# Swapping side chains on a minibinder for a HicB-like antitoxin

The surface this binder covers combines a helical face, a few strands and neighbouring loops, with charged side chains scattered among nonpolar ones. It belongs to a bacterial protein containing a HicB-like antitoxin domain.

Target sequence: MKIFNYNIFLRPEPEGGYTVFVPSLPGCITYGKDIAEAREMAKDAIGAYLHVLKKEGKSIPTDDQSIVASVQIKSYRGRQEQHQRVYA

Starting binder, 76 residues: NEKEKEDKKLFQEAKKKAREELADLKKRVKGGEALYRVTQGSGALFEKIDEVFEEEGLEEALKTLEKMLEEIKKEN

Predicted starting complex, target first:
């Protein structure tokens, strides 16, 4: 059967556990107390999100062609602005 | 100050409890639409109460948490 691929991003929380983001599905955000639960909760949340997309007749994004990358930057002090991080 | 540190600890403990309650709810709801609603509501709840805690303090954050958590449970 066809497998749909979705990248997930896990952010540790101060109270413990991880918030899970699914960048290809805007607003698909969930949580798990550890990495194993975060993966399972992500699968459930993605399934529910896709159910609603199909009901609304919307196209289904996938990560089949997505690329994950990281970059390094230097941070300055003084008159230059620092980048702010976005929270979920 | 000592109050601010204690408030942060109490807030983290309250959030942890709320996350456990919502995880249990997500496992109990039936159907994709119900799971979608609980998942979306949970995300909105934690985003909002972090904002309230920062701007208004522990008491208001806990009130908001309880109100929003009750709303999620009532609809599901």
């Amino acid at each position: 059967m066809k497998i749909f691929n979705y990248n997930i991003f896990l952010r540790p929380e101060p109270e413990g556990g991880y918030t899970v983001f699914v960048p290809s599905l805007p607003g698909c955000i969930t949580y798990g107390k550890d990495i194993a639960e975060a993966r399972e909760m992500a699968k459930d949340a993605i399934g529910a999100y896709l159910h609603v997309l199909k009901k609304e007749g919307k196209s289904i994004p996938t990560d089949d062609q997505s690329i994950v990358a990281s970059v390094q930057i230097k941070s300055y002090r003084g008159r230059q602005e620092q980048h702010q991080r976005v929270y979920a | 100050n000592e109050k601010e540190k204690e408030d942060k600890k109490l807030f983290q403990e309250a959030k942890k409890k709320a996350r456990e309650e919502l995880a249990d709810l997500k496992k109990r709801v039936k159907g994709g639409e119900a799971l979608y609603r609980v998942t979306q509501g949970s995300g909105a709840l934690f985003e909002k109460i972090d904002e309230v805690f920062e701007e208004e303090g522990l008491e208001e954050a806990l009130k908001t948490l309880e109100k929003m958590l009750e709303e999620i449970k009532k609809e599901n």

All structures and changes in binding described here are computed, not measured.

The binder's first helix runs past target P14, E15, T30, Y31 and E37, while its second meets target D44, A48, Y49, V52 and K55. Each trial swaps binder residues in the working design, the best so far, and is compared with it.

## Trial 1: Q12→R + K15→R

Predicted binding after these swaps is sharply reduced. In the first helix, R15 keeps the salt bridge to target E15 and adds one to E13, while R12 retains target P14 but loses E15. Binder K16 and R19 also gain contacts, so a richer interface need not mean a better result. Neither swap is kept.

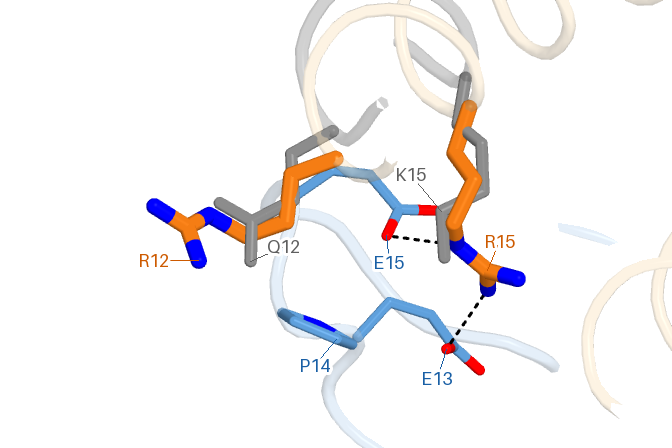
Q12→R + K15→R beside target E13, P14 and E15, with old side chains gray, new ones orange and target residues blue. The close-ups each come from a single predicted structure, whose polar contacts are dashed; some don't hold up in repeat predictions, and the text doesn't count them.

## Trial 2: L35→M + E47→M

Against the working design, this pair is modelled as far weaker. In the second helix, L35 rests against target D44 and A48, whereas methionine keeps only A48. Binder position 47 has no lasting contact either way. Branched leucine may fit better, though neither swap is tested alone.

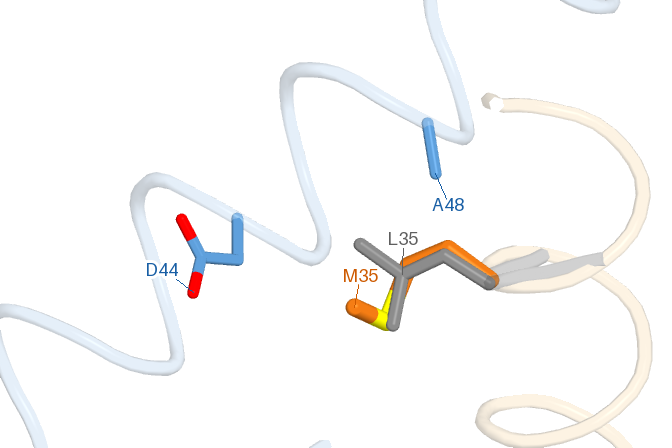
L35→M beside target D44 and A48.

## Trial 3: A23→L

This swap greatly lowers predicted affinity. A23, in the first helix, only grazes target M41, while leucine presses against both Y31 and M41. The added packing looks helpful, but the space may be too tight for a bulky side chain.

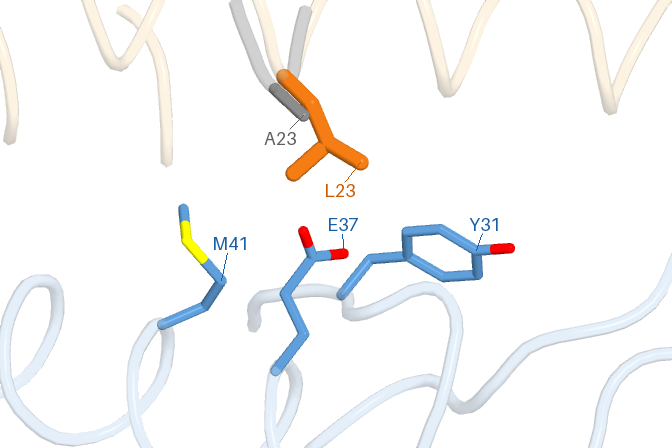
A23→L beside target Y31, E37 and M41.

## Trial 4: Q12→Y + R19→H + E47→D

With these swaps, recognition of the target is expected to continue about unaltered. Tyrosine lies against target P14 and E15, as glutamine does. H19 stays on target Y31 and replaces the salt bridge to E15 with a hydrogen bond and packing, while binder D47 makes no stable contact. The same partners remain engaged, which may explain the tie. The working design stands.

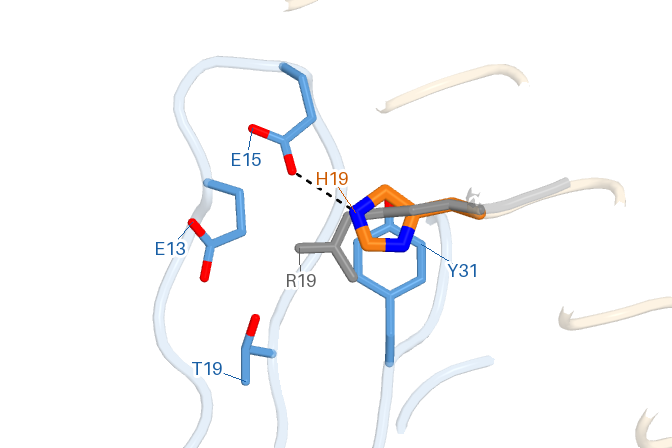
R19→H beside target E13, E15, T19 and Y31.

## Trial 5: G32→A + E33→N

This variant is predicted to bind far less avidly than the working design. Early in the second helix, G32 brushes target A48 and H51, and E33 forms a salt bridge with target K55. Asparagine removes that negative charge, a possible cause, but the variant cannot be placed reliably, so its contacts are unknown.

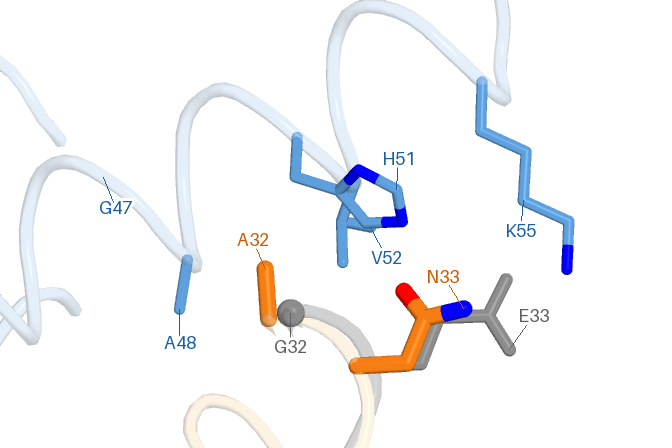
G32→A + E33→N, laid onto the earlier design's pose, beside target A48, H51 and K55.

## Trial 6: E33→T + Y36→V

Computed binding falls steeply after this pair. Threonine cannot form the salt bridge to target K55, and valine lacks the ring that Y36 lays against target A48, Y49 and V52. Either loss could matter, and no dependable arrangement of the complex emerges.

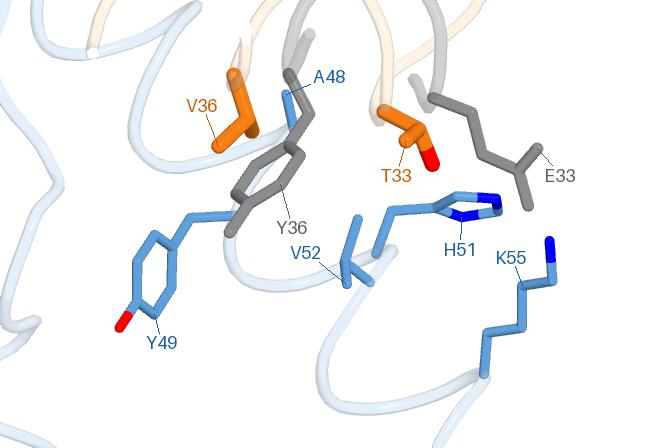
E33→T + Y36→V beside target A48, Y49, V52 and K55.

## Trial 7: K26→F

Compared with the working design, K26→F is predicted to be weaker. This first-helix lysine donates a hydrogen bond to target T30. Phenylalanine instead settles against target M41, D44 and A45, and that packing apparently does not repay the lost polar contact.

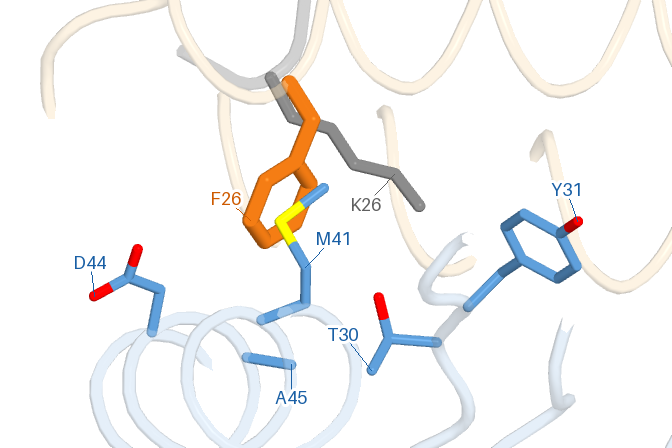
K26→F beside target T30, M41, D44 and A45.

## Trial 8: Q12→L + K16→Q + R19→K

Together, these swaps lower modelled affinity a great deal. All three original residues lie near target E15, with R19 forming a salt bridge to it. Less positive charge beside this acidic loop may hurt, but the variant's placement is too uncertain to tell.

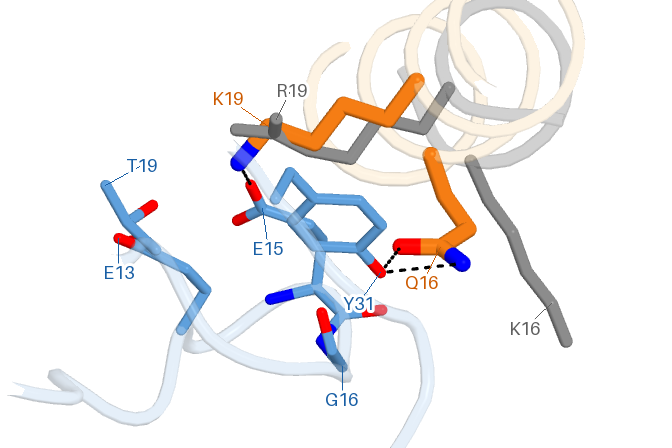
K16→Q + R19→K beside target E13, E15 and Y31.

## Trial 9: K16→Q + K26→R + E47→K

Should these swaps be made, recognition is expected to deteriorate badly. Q16, like the lysine before it, only skims target E15, and K47 gains a contact with target Y87. R26 keeps its charge but loses the hydrogen bond to target T30. As in trial 7, losing that bond may contribute.

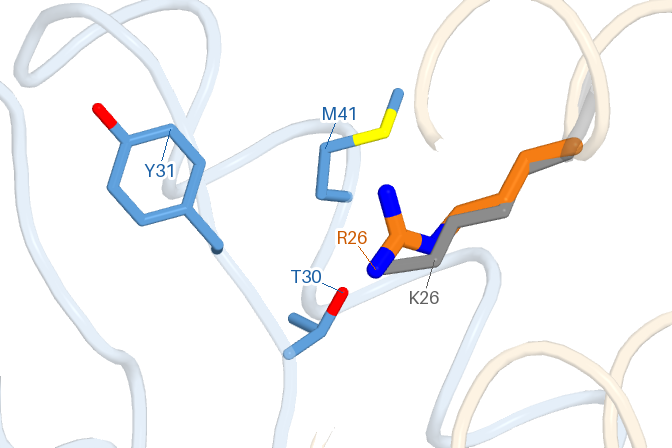
K26→R beside target T30, Y31 and M41.

## Trial 10: Q12→S + R19→L + E33→Q

The variant is modelled as binding much less avidly. Serine offers less surface to target P14, and the other swaps remove the charges that pair with target E15 and K55. Those losses are plausible causes, although there is no trustworthy structure to check.

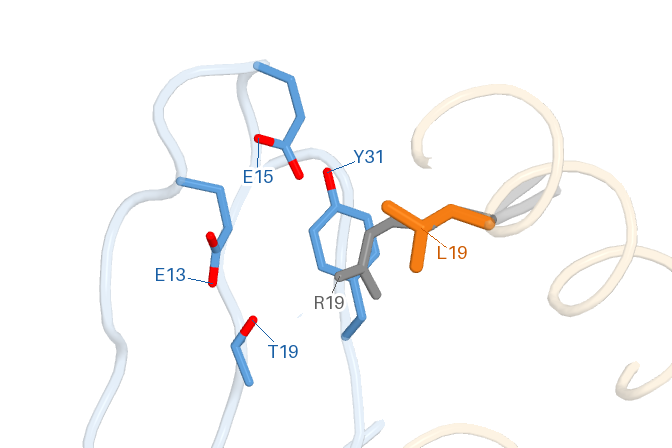
R19→L beside target E13, E15, T19 and Y31.

## Trial 11: L35→R

Predicted binding after L35→R is greatly reduced. Arginine gains a salt bridge to target D44, and binder T39 and Q40 pick up contacts. However, position 35 leaves target A48, and binder E33 stops packing against target K55. Methionine also loses A48, which suggests that this nonpolar contact is worth more than a new charge pair.

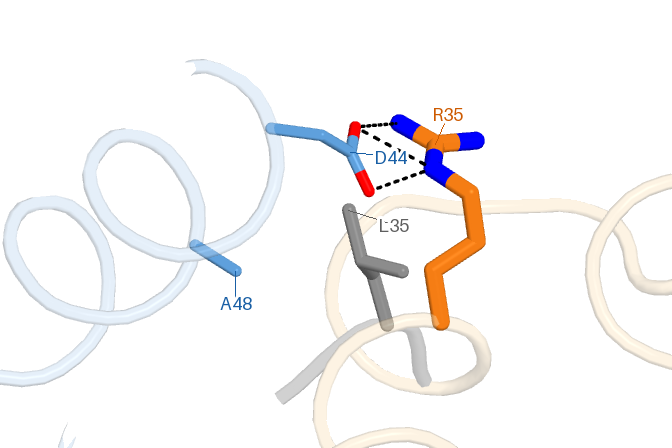
L35→R beside target D44 and A48.

## Trial 12: K27→R + E33→L + E47→Q

Next to the working design, this combination is computed to be far weaker. Arginine could in principle preserve K27's salt bridge to target E37, but leucine cannot replace E33's bridge to target K55. Binder E47 has no steady contact to lose. How the variant docks is unresolved, so the cause remains open.

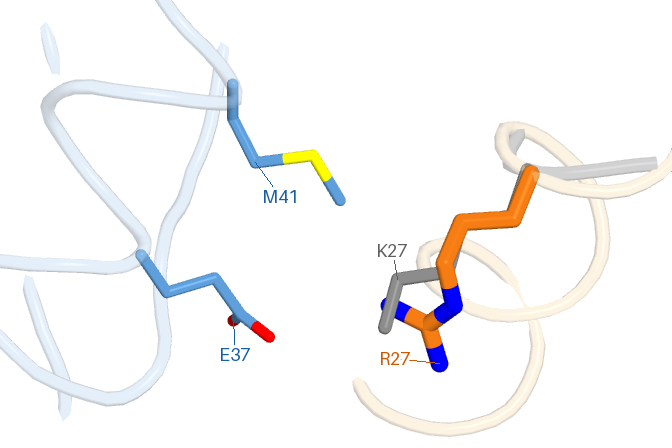
K27→R, laid onto the earlier design's pose, beside target E37 and M41.

## Trial 13: G32→P

This swap raises predicted affinity. Where glycine hardly reaches target A48 and H51, proline's ring sits against both. Proline also restricts the backbone and is often well tolerated near the start of a helix, so packing and rigidity may both help. P32 joins the working design.

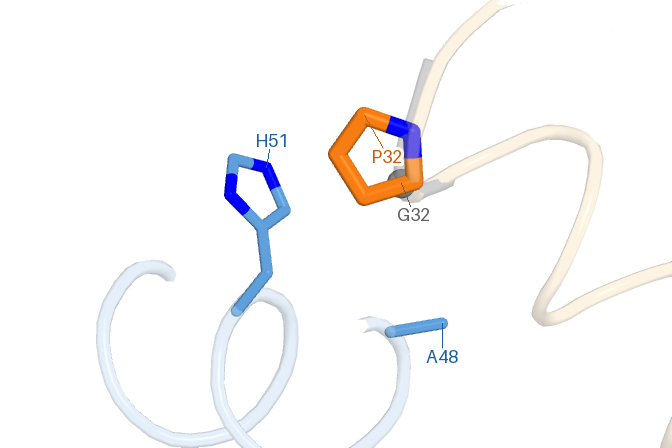
G32→P beside target A48 and H51.

## Trial 14: E33→Y + Y36→F + T39→G

With these swaps, recognition is predicted to deteriorate severely. They remove the charge facing target K55, the hydroxyl of binder Y36, and a side chain lightly touching target I29, T30 and A45. Glycine may also loosen the second helix, but without a reliable model of the complex these are only candidate explanations.

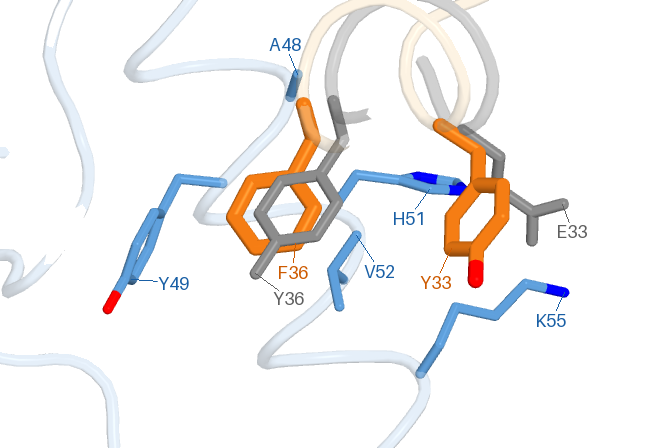
E33→Y + Y36→F beside target A48, Y49, V52 and K55.

## Trial 15: Q12→Y + A23→S + K73→L

This variant is expected to bind more avidly than the working design. Y12 keeps the contacts with target P14 and E15. S23 stays small, brushing target Y31 and E37 as well as M41, and position 73, in the third helix, has no persistent target contact before or after. These contacts do not single out a cause, and all three swaps carry forward.

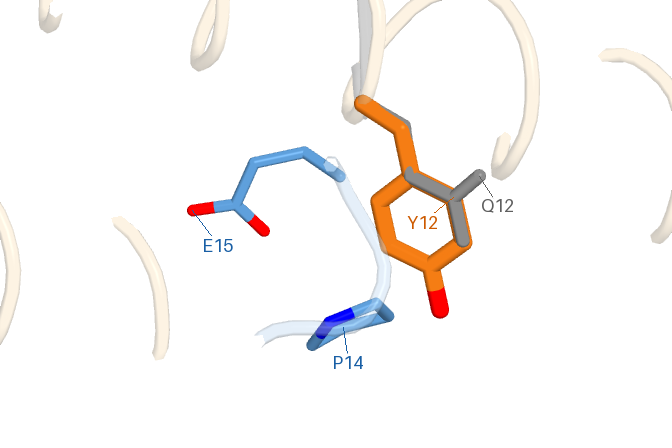
Q12→Y beside target P14 and E15.

## Trial 16: Y36→F + E54→R + E55→K

Modelled binding after these swaps is essentially unchanged. Phenylalanine covers target A48, Y49 and V52 as tyrosine does, suggesting that the ring matters more than its hydroxyl. Binder positions 54 and 55 make no lasting target contact with either charge. The swaps are not adopted.

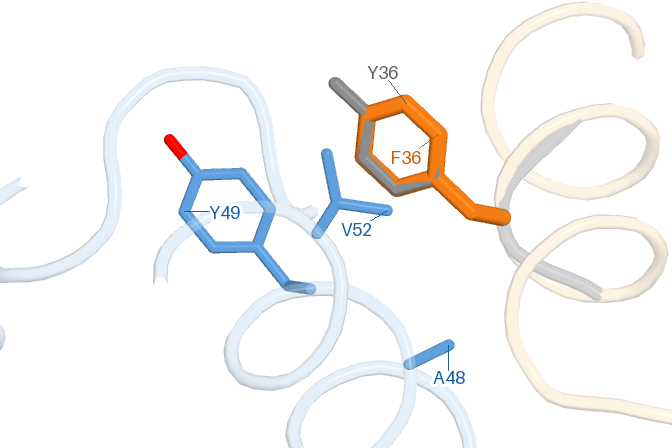
Y36→F beside target A48, Y49 and V52.

## Trial 17: R19→H + K26→L + Y36→V

Against the working design, this set is predicted to be much weaker. H19 trades the salt bridge to target E15 for a hydrogen bond, L26 keeps target M41 but loses T30, and V36 no longer reaches target Y49. Binder K27 also loses its bridge to target E37, and E33 its packing on K55. Since H19 appears in the neutral trial 4, the other swaps seem likelier causes.

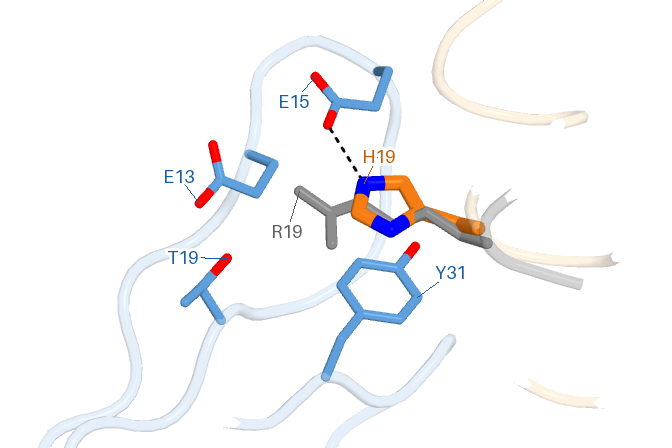
R19→H beside target E13, E15, T19 and Y31.

## Trial 18: T39→N + G43→A

This pair raises computed affinity. N39 turns a glancing contact into a hydrogen bond with target T30, and A43 sets a methyl group against target I29, where glycine has no steady contact. Alanine also favors a helix more than glycine does. Either swap or both may be responsible, and both are kept.

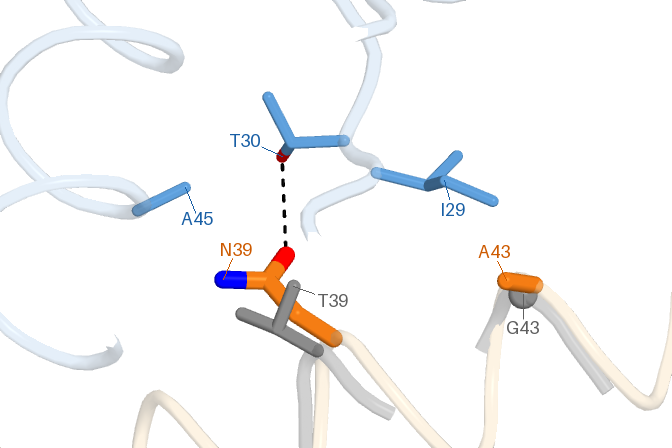
T39→N + G43→A beside target I29, T30 and A45.

## The resulting design

The best design carries Q12→Y + A23→S + G32→P + T39→N + G43→A + K73→L. It is predicted to bind far better than the start, with a confidently modelled interface.

Final sequence: NEKEKEDKKLFYEAKKKAREELSDLKKRVKGPEALYRVNQGSAALFEKIDEVFEEEGLEEALKTLEKMLEEILKEN

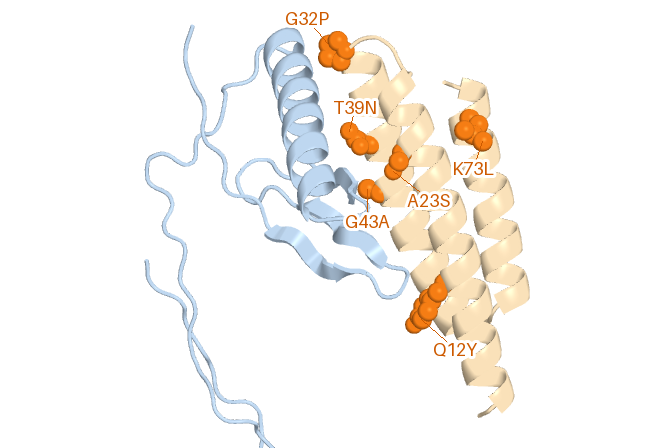
The final complex, with the target pale blue, the binder pale orange and side chains that differ from the start as orange spheres.

## What this target wants

Along the binder's first helix, the predictions favor positive side chains: K15 and R19 for target E15, K27 for target E37, and K26 as a hydrogen-bond donor to target T30. Tyrosine is accommodated at position 12, and position 23 does best kept small.

On the second helix, they favor P32 against target A48 and H51, acidic E33 opposite target K55, L35 over target A48, and an aromatic ring at 36 against target Y49 and V52. Polar N39 and small A43, favored as a pair, extend the interface to target T30 and I29.

The predictions argue against leucine at binder position 23, phenylalanine at 26 and arginine at 35, even though each adds new contacts. Every variant that replaces E33 or puts valine at 36 also fares much worse, although those swaps always come with others.